Researcher: The target is an archaeal pyridoxamine 5'-phosphate oxidase N-terminal domain-containing protein.

Target sequence: MDSKIIKLFEEPNLVFIATIMKDGSPQLSPVWADFKDEHVLVNTAEGRIKHKNVLRDPRVAISVVNHNNPLDMTTIRGKVIDIIPDYEYKHANKLTKKYMGKEKYPFKQPGEKRIIFKILPEKVFVLPKLKMNQDC

Starting nanobody: EVQLVESGGGLVQPGRSLTLSCAASGFPVFLFEMGWYRQAPGKQRELVAAIAGGIINYADSVKGRFTISRDNAKNSIYLQMNSLRPEDTALYYCAAKGAPDTNYYYWGQGTQVTVSS

Modeller: Every structure and binding outcome here is computed rather than measured.

Researcher: With each chain numbered sequentially, tell me whether the binder substitutions Pro28→Ala/Asp101→Arg/Tyr104→Lys, in CDR1 and CDR3, leave binding better or worse.

Modeller: Worse, by prediction, so the start remains the incumbent. Neither design has a reliable placement on the target, so contacts cannot explain the difference.

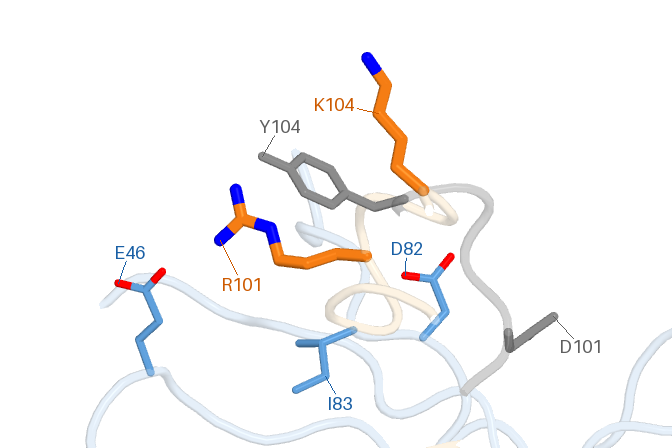
Asp101→Arg/Tyr104→Lys near target Glu46, Asp82 and Ile83, with the old binder overlaid on the new pose, old side chains gray, new ones orange and target residues blue. These views use one predicted model apiece and draw its polar contacts as dashes; the text goes by what most predictions agree on, which may be fewer bonds.

Researcher: What's Ala52→Leu, in CDR2, likely to do to binding?

Modeller: Likely enhance it greatly, and this becomes the incumbent. The binder now takes a well-defined position, with its Leu52 against target Leu14, Phe16 and Pro30. Leucine probably fills a hydrophobic patch that alanine's methyl group is too short to cover.

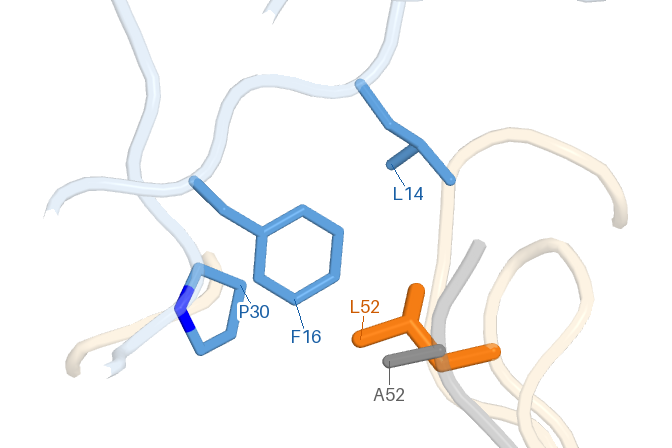
Ala52→Leu beside target Leu14, Phe16 and Pro30.

Researcher: Does Ile55→Arg/Pro100→Trp/Tyr104→Phe render the binder less effective?

Modeller: Yes, far less in the prediction, which no longer places it reliably. In the incumbent, CDR2's Ile55 meets target Phe16, while CDR3 sets Pro100 against target Pro30, Val31 and Trp32, and Tyr104 against target Phe107. Added charge or bulk could spoil these nonpolar contacts, but no substitution is isolated.

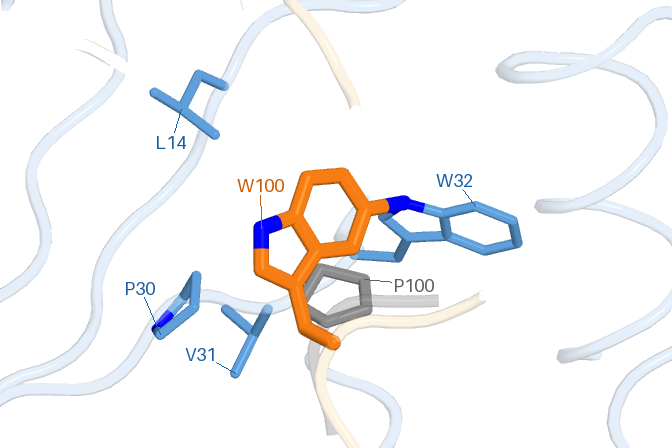
Pro100→Trp beside target Leu14, Pro30, Val31 and Trp32.

Researcher: Give a verdict on Leu52→Tyr/Ile55→Tyr: tighter, looser or the same?

Modeller: Looser, as modelled. Binder Tyr52 keeps target Phe16 and Pro30 but loses Leu14, and binder Tyr55 finds no steady partner where isoleucine met target Phe16. This patch seems to suit branched aliphatic side chains better than large rings.

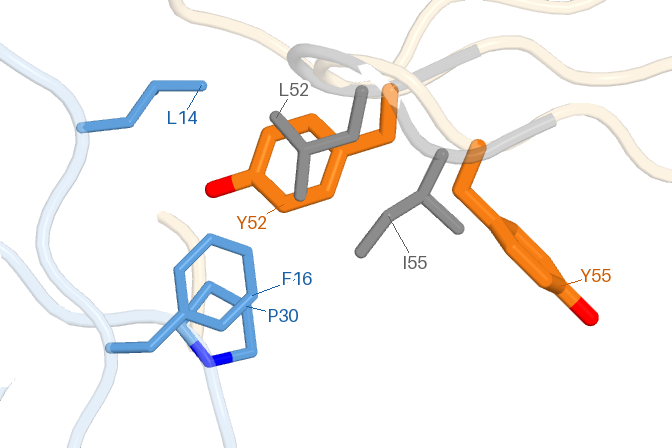
Leu52→Tyr/Ile55→Tyr beside target Leu14, Phe16 and Pro30.

Researcher: Tell me whether Leu31→Trp/Pro100→Val binds better or worse than the incumbent.

Modeller: Far worse, by prediction, with no dependable pose. CDR1's Leu31 normally nestles among target Pro12, Asn13, Leu14 and Tyr99, where tryptophan may be too large. Valine also removes the binder's proline ring from beside target Trp32, so either change could be responsible.

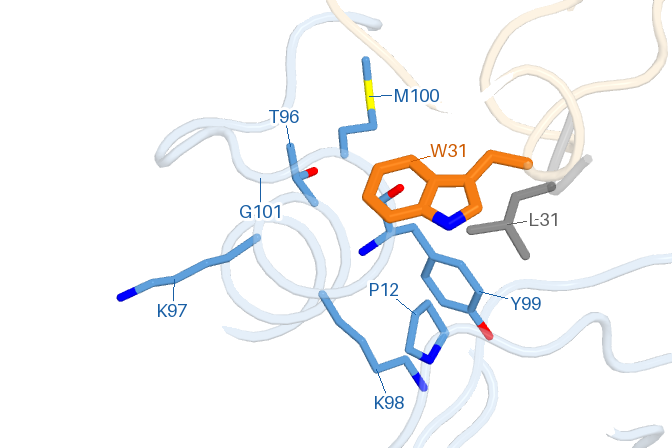
Leu31→Trp overlaid on the earlier design's pose, near target Pro12, Tyr99 and Met100.

Researcher: What's Leu31→Ile/Thr102→Leu likely to do?

Modeller: Likely diminish binding sharply, and the placement becomes uncertain. Isoleucine branches closer to the backbone and may fit poorly by target Pro12 and Leu14. In CDR3, Thr102 rests on target Phe107, where leucine might crowd its neighbors. The effects cannot be separated.

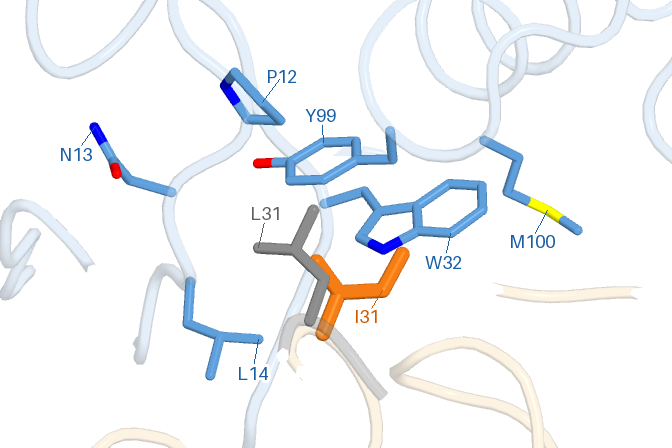
Leu31→Ile beside target Pro12, Asn13, Leu14 and Tyr99.

Researcher: Does Leu31→Asn/Gly98→Leu/Tyr104→Val make the binder less effective?

Modeller: Yes, predicted binding is much poorer, with no clear pose. Asparagine brings a polar group to a largely nonpolar contact. CDR3's Gly98 only grazes target Phe107 but may have no room for a side chain, and valine removes a ring lying against that same phenylalanine. Any of these could contribute.

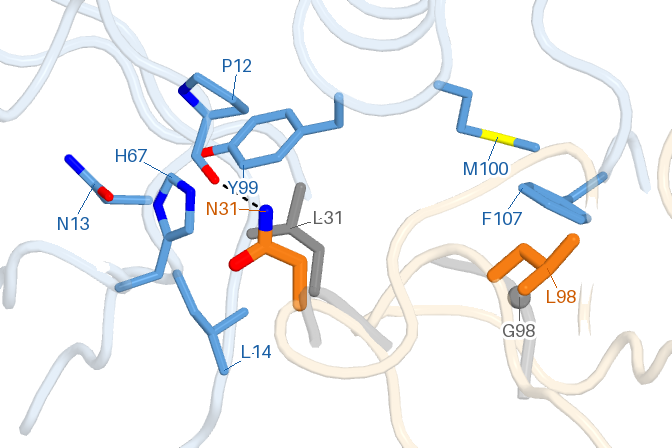
Leu31→Asn/Gly98→Leu near target Pro12, Leu14, Tyr99 and Phe107.

Researcher: Your verdict on Pro100→Thr: tighter, looser or the same?

Modeller: Far looser, as computed. This substitution alone is enough to unsettle the pose. Proline probably supplies both a nonpolar ring against target Pro30, Val31 and Trp32 and a backbone constraint that shapes CDR3, and threonine offers neither.

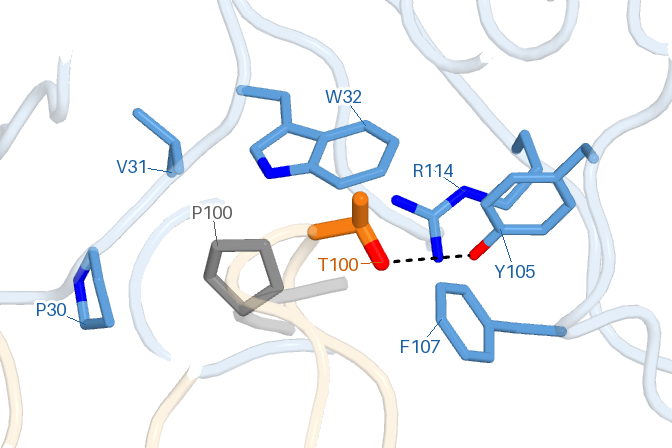
Pro100→Thr beside target Pro30, Val31 and Trp32.

Researcher: Tell me whether Gly26→Thr/Tyr104→Val leaves binding better or worse.

Modeller: Much worse in the prediction, without a trustworthy placement. CDR1's Gly26 only brushes target Met100 and Lys102, though its flexibility may matter. Losing the binder's Tyr104 ring from target Phe107 is another plausible cause, but that substitution again has company.

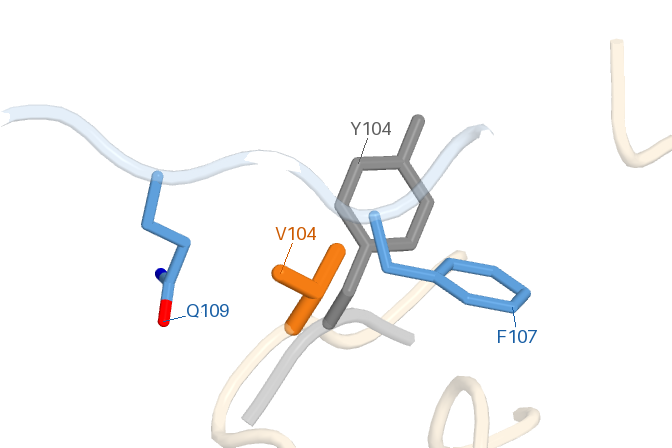
Tyr104→Val beside target Phe107 and Gln109.

Researcher: What's Leu31→Val/Phe32→Tyr/Asp101→Glu likely to do?

Modeller: Likely diminish binding greatly, leaving the pose unresolved. The incumbent's Asp101 hydrogen-bonds to target Thr44, has a backbone hydrogen bond with target Arg48, and forms salt bridges with target Lys50 and Arg114. Glutamate keeps the charge but may overreach. The other suspects are the shortening of binder Leu31 and the hydroxyl added to CDR1's Phe32, which lies against target Trp32 and Met100.

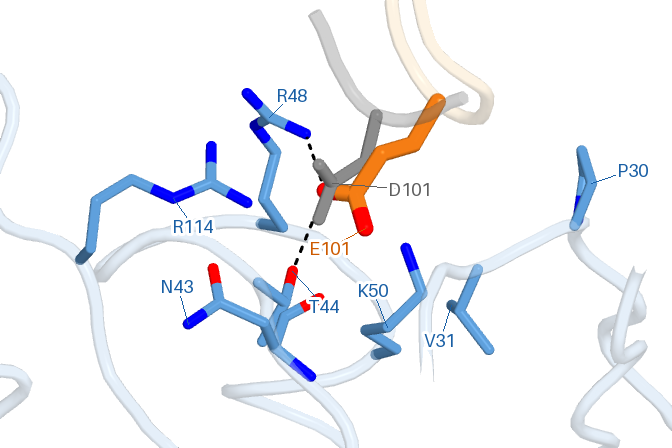
Asp101→Glu beside target Thr44, Arg48, Lys50 and Arg114.

Researcher: Does Ala99→Lys/Asp101→Gln render the binder less effective?

Modeller: Yes, far less as modelled, and no convincing pose emerges. CDR3's Ala99 tucks against target Trp32 and Phe107, where lysine may not fit. Adding a positive charge while removing a negative one also seems ill suited to target Arg48, Lys50 and Arg114.

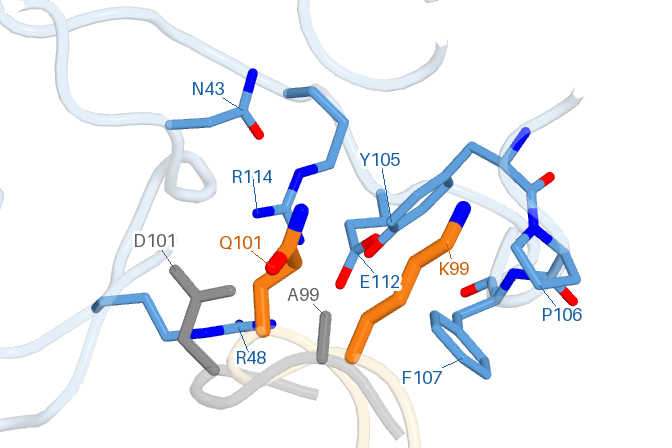
Ala99→Lys/Asp101→Gln overlaid on the earlier design's pose, near target Arg48, Phe107 and Arg114.

Researcher: Give a verdict on Phe27→Ile/Phe30→Gly/Ala99→Ser: tighter, looser or the same?

Modeller: Tighter, by prediction, and all three carry forward. Binder Ser99 keeps alanine's contacts and adds a hydrogen bond to target Tyr105. In CDR1, Ile27 skims target Met100 as phenylalanine did, while Gly30 gives up target His67 and just reaches target Leu14. Binder Leu31 picks up that histidine and loses target Asn13. The gain could come from either loop.

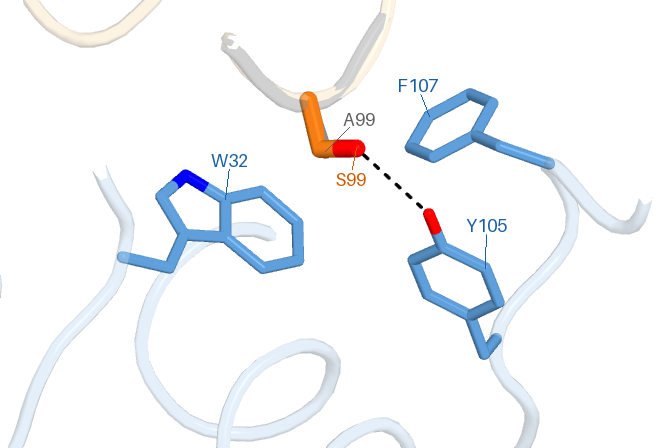
Ala99→Ser beside target Trp32, Tyr105 and Phe107.

Researcher: Tell me whether Gly98→Gln/Ser99→Glu binds better or worse than this new incumbent.

Modeller: Far worse, as computed, with the placement in doubt. Both binder residues are small and sit by target Phe107, with the serine also meeting target Trp32 and Tyr105. Longer polar side chains probably cannot be accommodated among those rings.

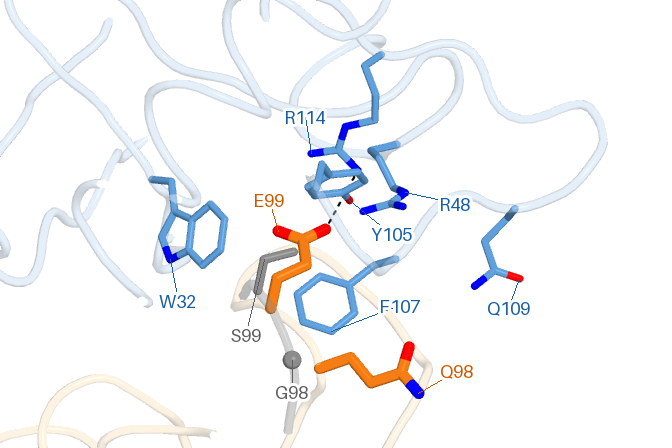
Gly98→Gln/Ser99→Glu near target Trp32, Tyr105 and Phe107.

Researcher: What's Gly26→Met/Phe32→Met/Asp101→Ile likely to do?

Modeller: Likely diminish binding severely, and the model finds no reliable arrangement. Isoleucine cannot reproduce aspartate's hydrogen bond to target Thr44 or salt bridge with target Arg114. The binder also loses a flexible glycine and its ring against target Trp32 and Met100, so the cause may be shared.

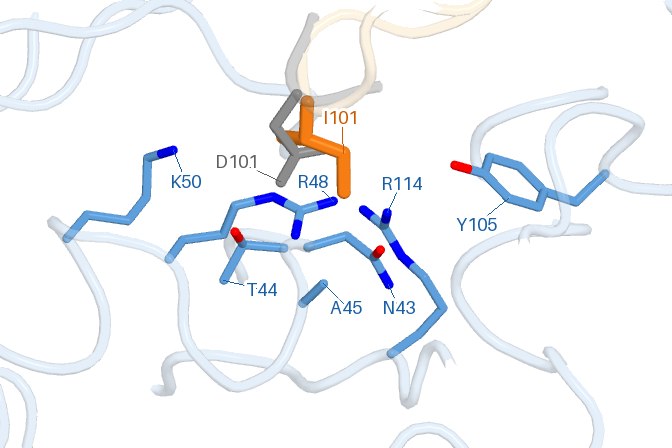
Asp101→Ile overlaid on the earlier design's pose, near target Thr44, Arg48, Lys50 and Arg114.

Researcher: Does Pro28→Asn/Ser99→Ala make the binder less effective?

Modeller: No, it is predicted to be more effective, and becomes the incumbent. Binder position 28 trades light contact with target Tyr99 and Met100 for light contact with target His67, and binder Leu31 regains target Asn13. The restored Ala99 still meets target Trp32 and Phe107 but has no hydrogen bond to target Tyr105. That bond appears dispensable, though neither substitution can be credited alone.

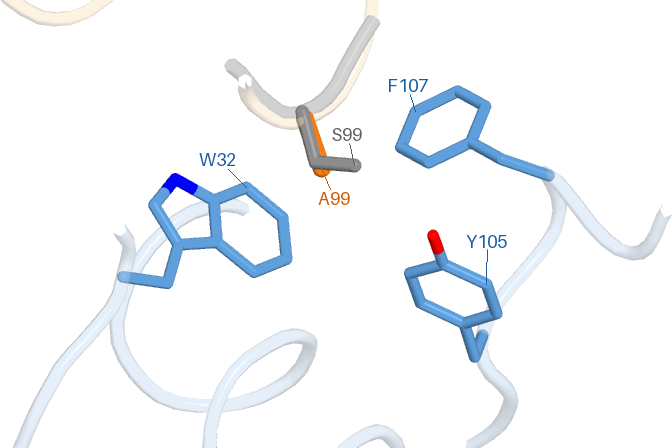
Ser99→Ala beside target Trp32, Tyr105 and Phe107.

Researcher: Your verdict on Asp101→Thr: tighter, looser or the same?

Modeller: Looser, as modelled. In this incumbent the aspartate forms salt bridges with target Arg48, Lys50 and Arg114. Threonine keeps the backbone hydrogen bond with target Arg48 and hydrogen-bonds to target Arg114, but merely rests against target Thr44 and makes no salt bridges. The pose survives, so the cost probably reflects the missing negative charge.

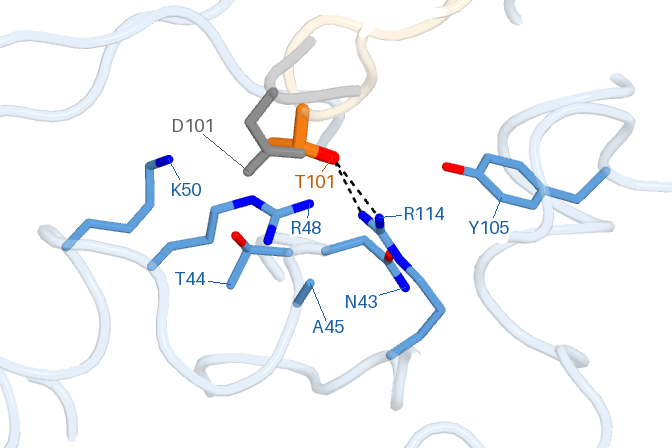
Asp101→Thr beside target Thr44, Arg48, Lys50 and Arg114.

Researcher: Tell me whether Phe32→Pro/Ile55→Thr leaves binding better or worse.

Modeller: Much worse, by prediction, with no settled pose. Proline removes the aromatic contact with target Trp32 and Met100 and may distort CDR1, while threonine offers target Phe16 less nonpolar surface. Either could account for the loss.

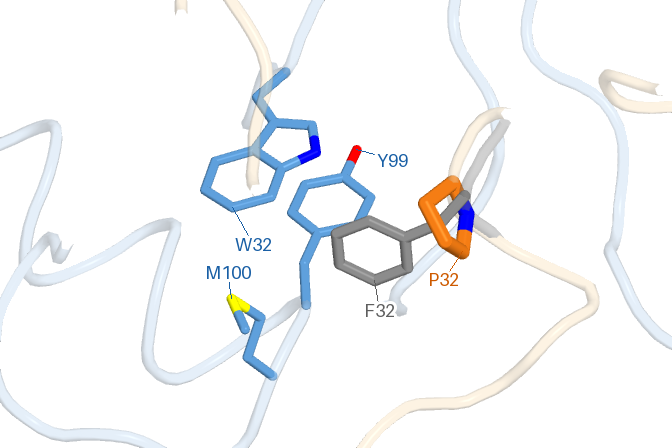
Phe32→Pro overlaid on the earlier design's pose, near target Trp32, Tyr99 and Met100.

Researcher: What's Phe32→His/Tyr104→Arg/Tyr106→Arg likely to do?

Modeller: Likely diminish binding greatly, and the binder's position is again uncertain. Its CDR3 residues Tyr104 and Tyr106 both lean on target Phe107, and two arginines may replace those rings poorly while repelling each other. Histidine is also a more polar partner for target Trp32 and Met100 than phenylalanine is.

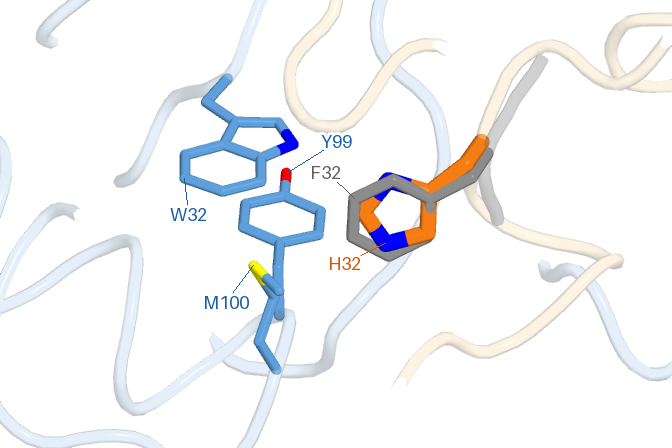
Phe32→His beside target Trp32, Tyr99 and Met100.

Researcher: Which design is best overall?

Modeller: The incumbent, carrying Phe27→Ile/Pro28→Asn/Phe30→Gly/Ala52→Leu. It is predicted to bind far better than the start, with a confidently modelled interface.

Final sequence: EVQLVESGGGLVQPGRSLTLSCAASGINVGLFEMGWYRQAPGKQRELVAAILGGIINYADSVKGRFTISRDNAKNSIYLQMNSLRPEDTALYYCAAKGAPDTNYYYWGQGTQVTVSS

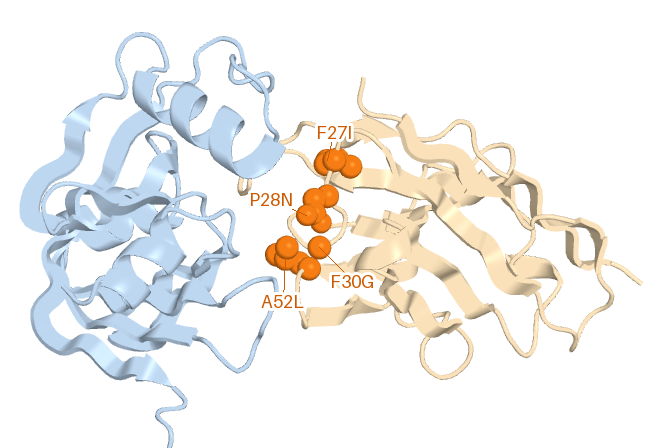
The final complex, with the target pale blue, the binder pale orange and side chains that differ from the start as orange spheres.

Researcher: What does this target want from a binder?

Modeller: The predictions favor aliphatic side chains in CDR2: Leu52 on target Leu14, Phe16 and Pro30, with binder Ile55 alongside. In CDR3 they favor a rigid Pro100 against target Pro30, Val31 and Trp32, followed by a short, acidic Asp101 facing target Thr44, Arg48, Lys50 and Arg114. Single substitutions support the choices at binder positions 52, 100 and 101.

The other preferences come from combined substitutions and are less certain. CDR1 does best with Leu31 by target Pro12, Asn13 and His67, and an aromatic Phe32 on target Trp32 and Met100. Around target Phe107, the favored binder has small residues at 98 and 99, threonine at 102, and tyrosines at 104 and 106. Its framework Glu1 also forms a salt bridge with target Lys102, whose contribution is untested.

Binder positions 27, 28 and 30 appear to leave room for change. The predictions argue against paired tyrosines at 52 and 55, long side chains at 98 and 99, replacing Pro100, removing the charge at 101, or stripping the aromatic contacts.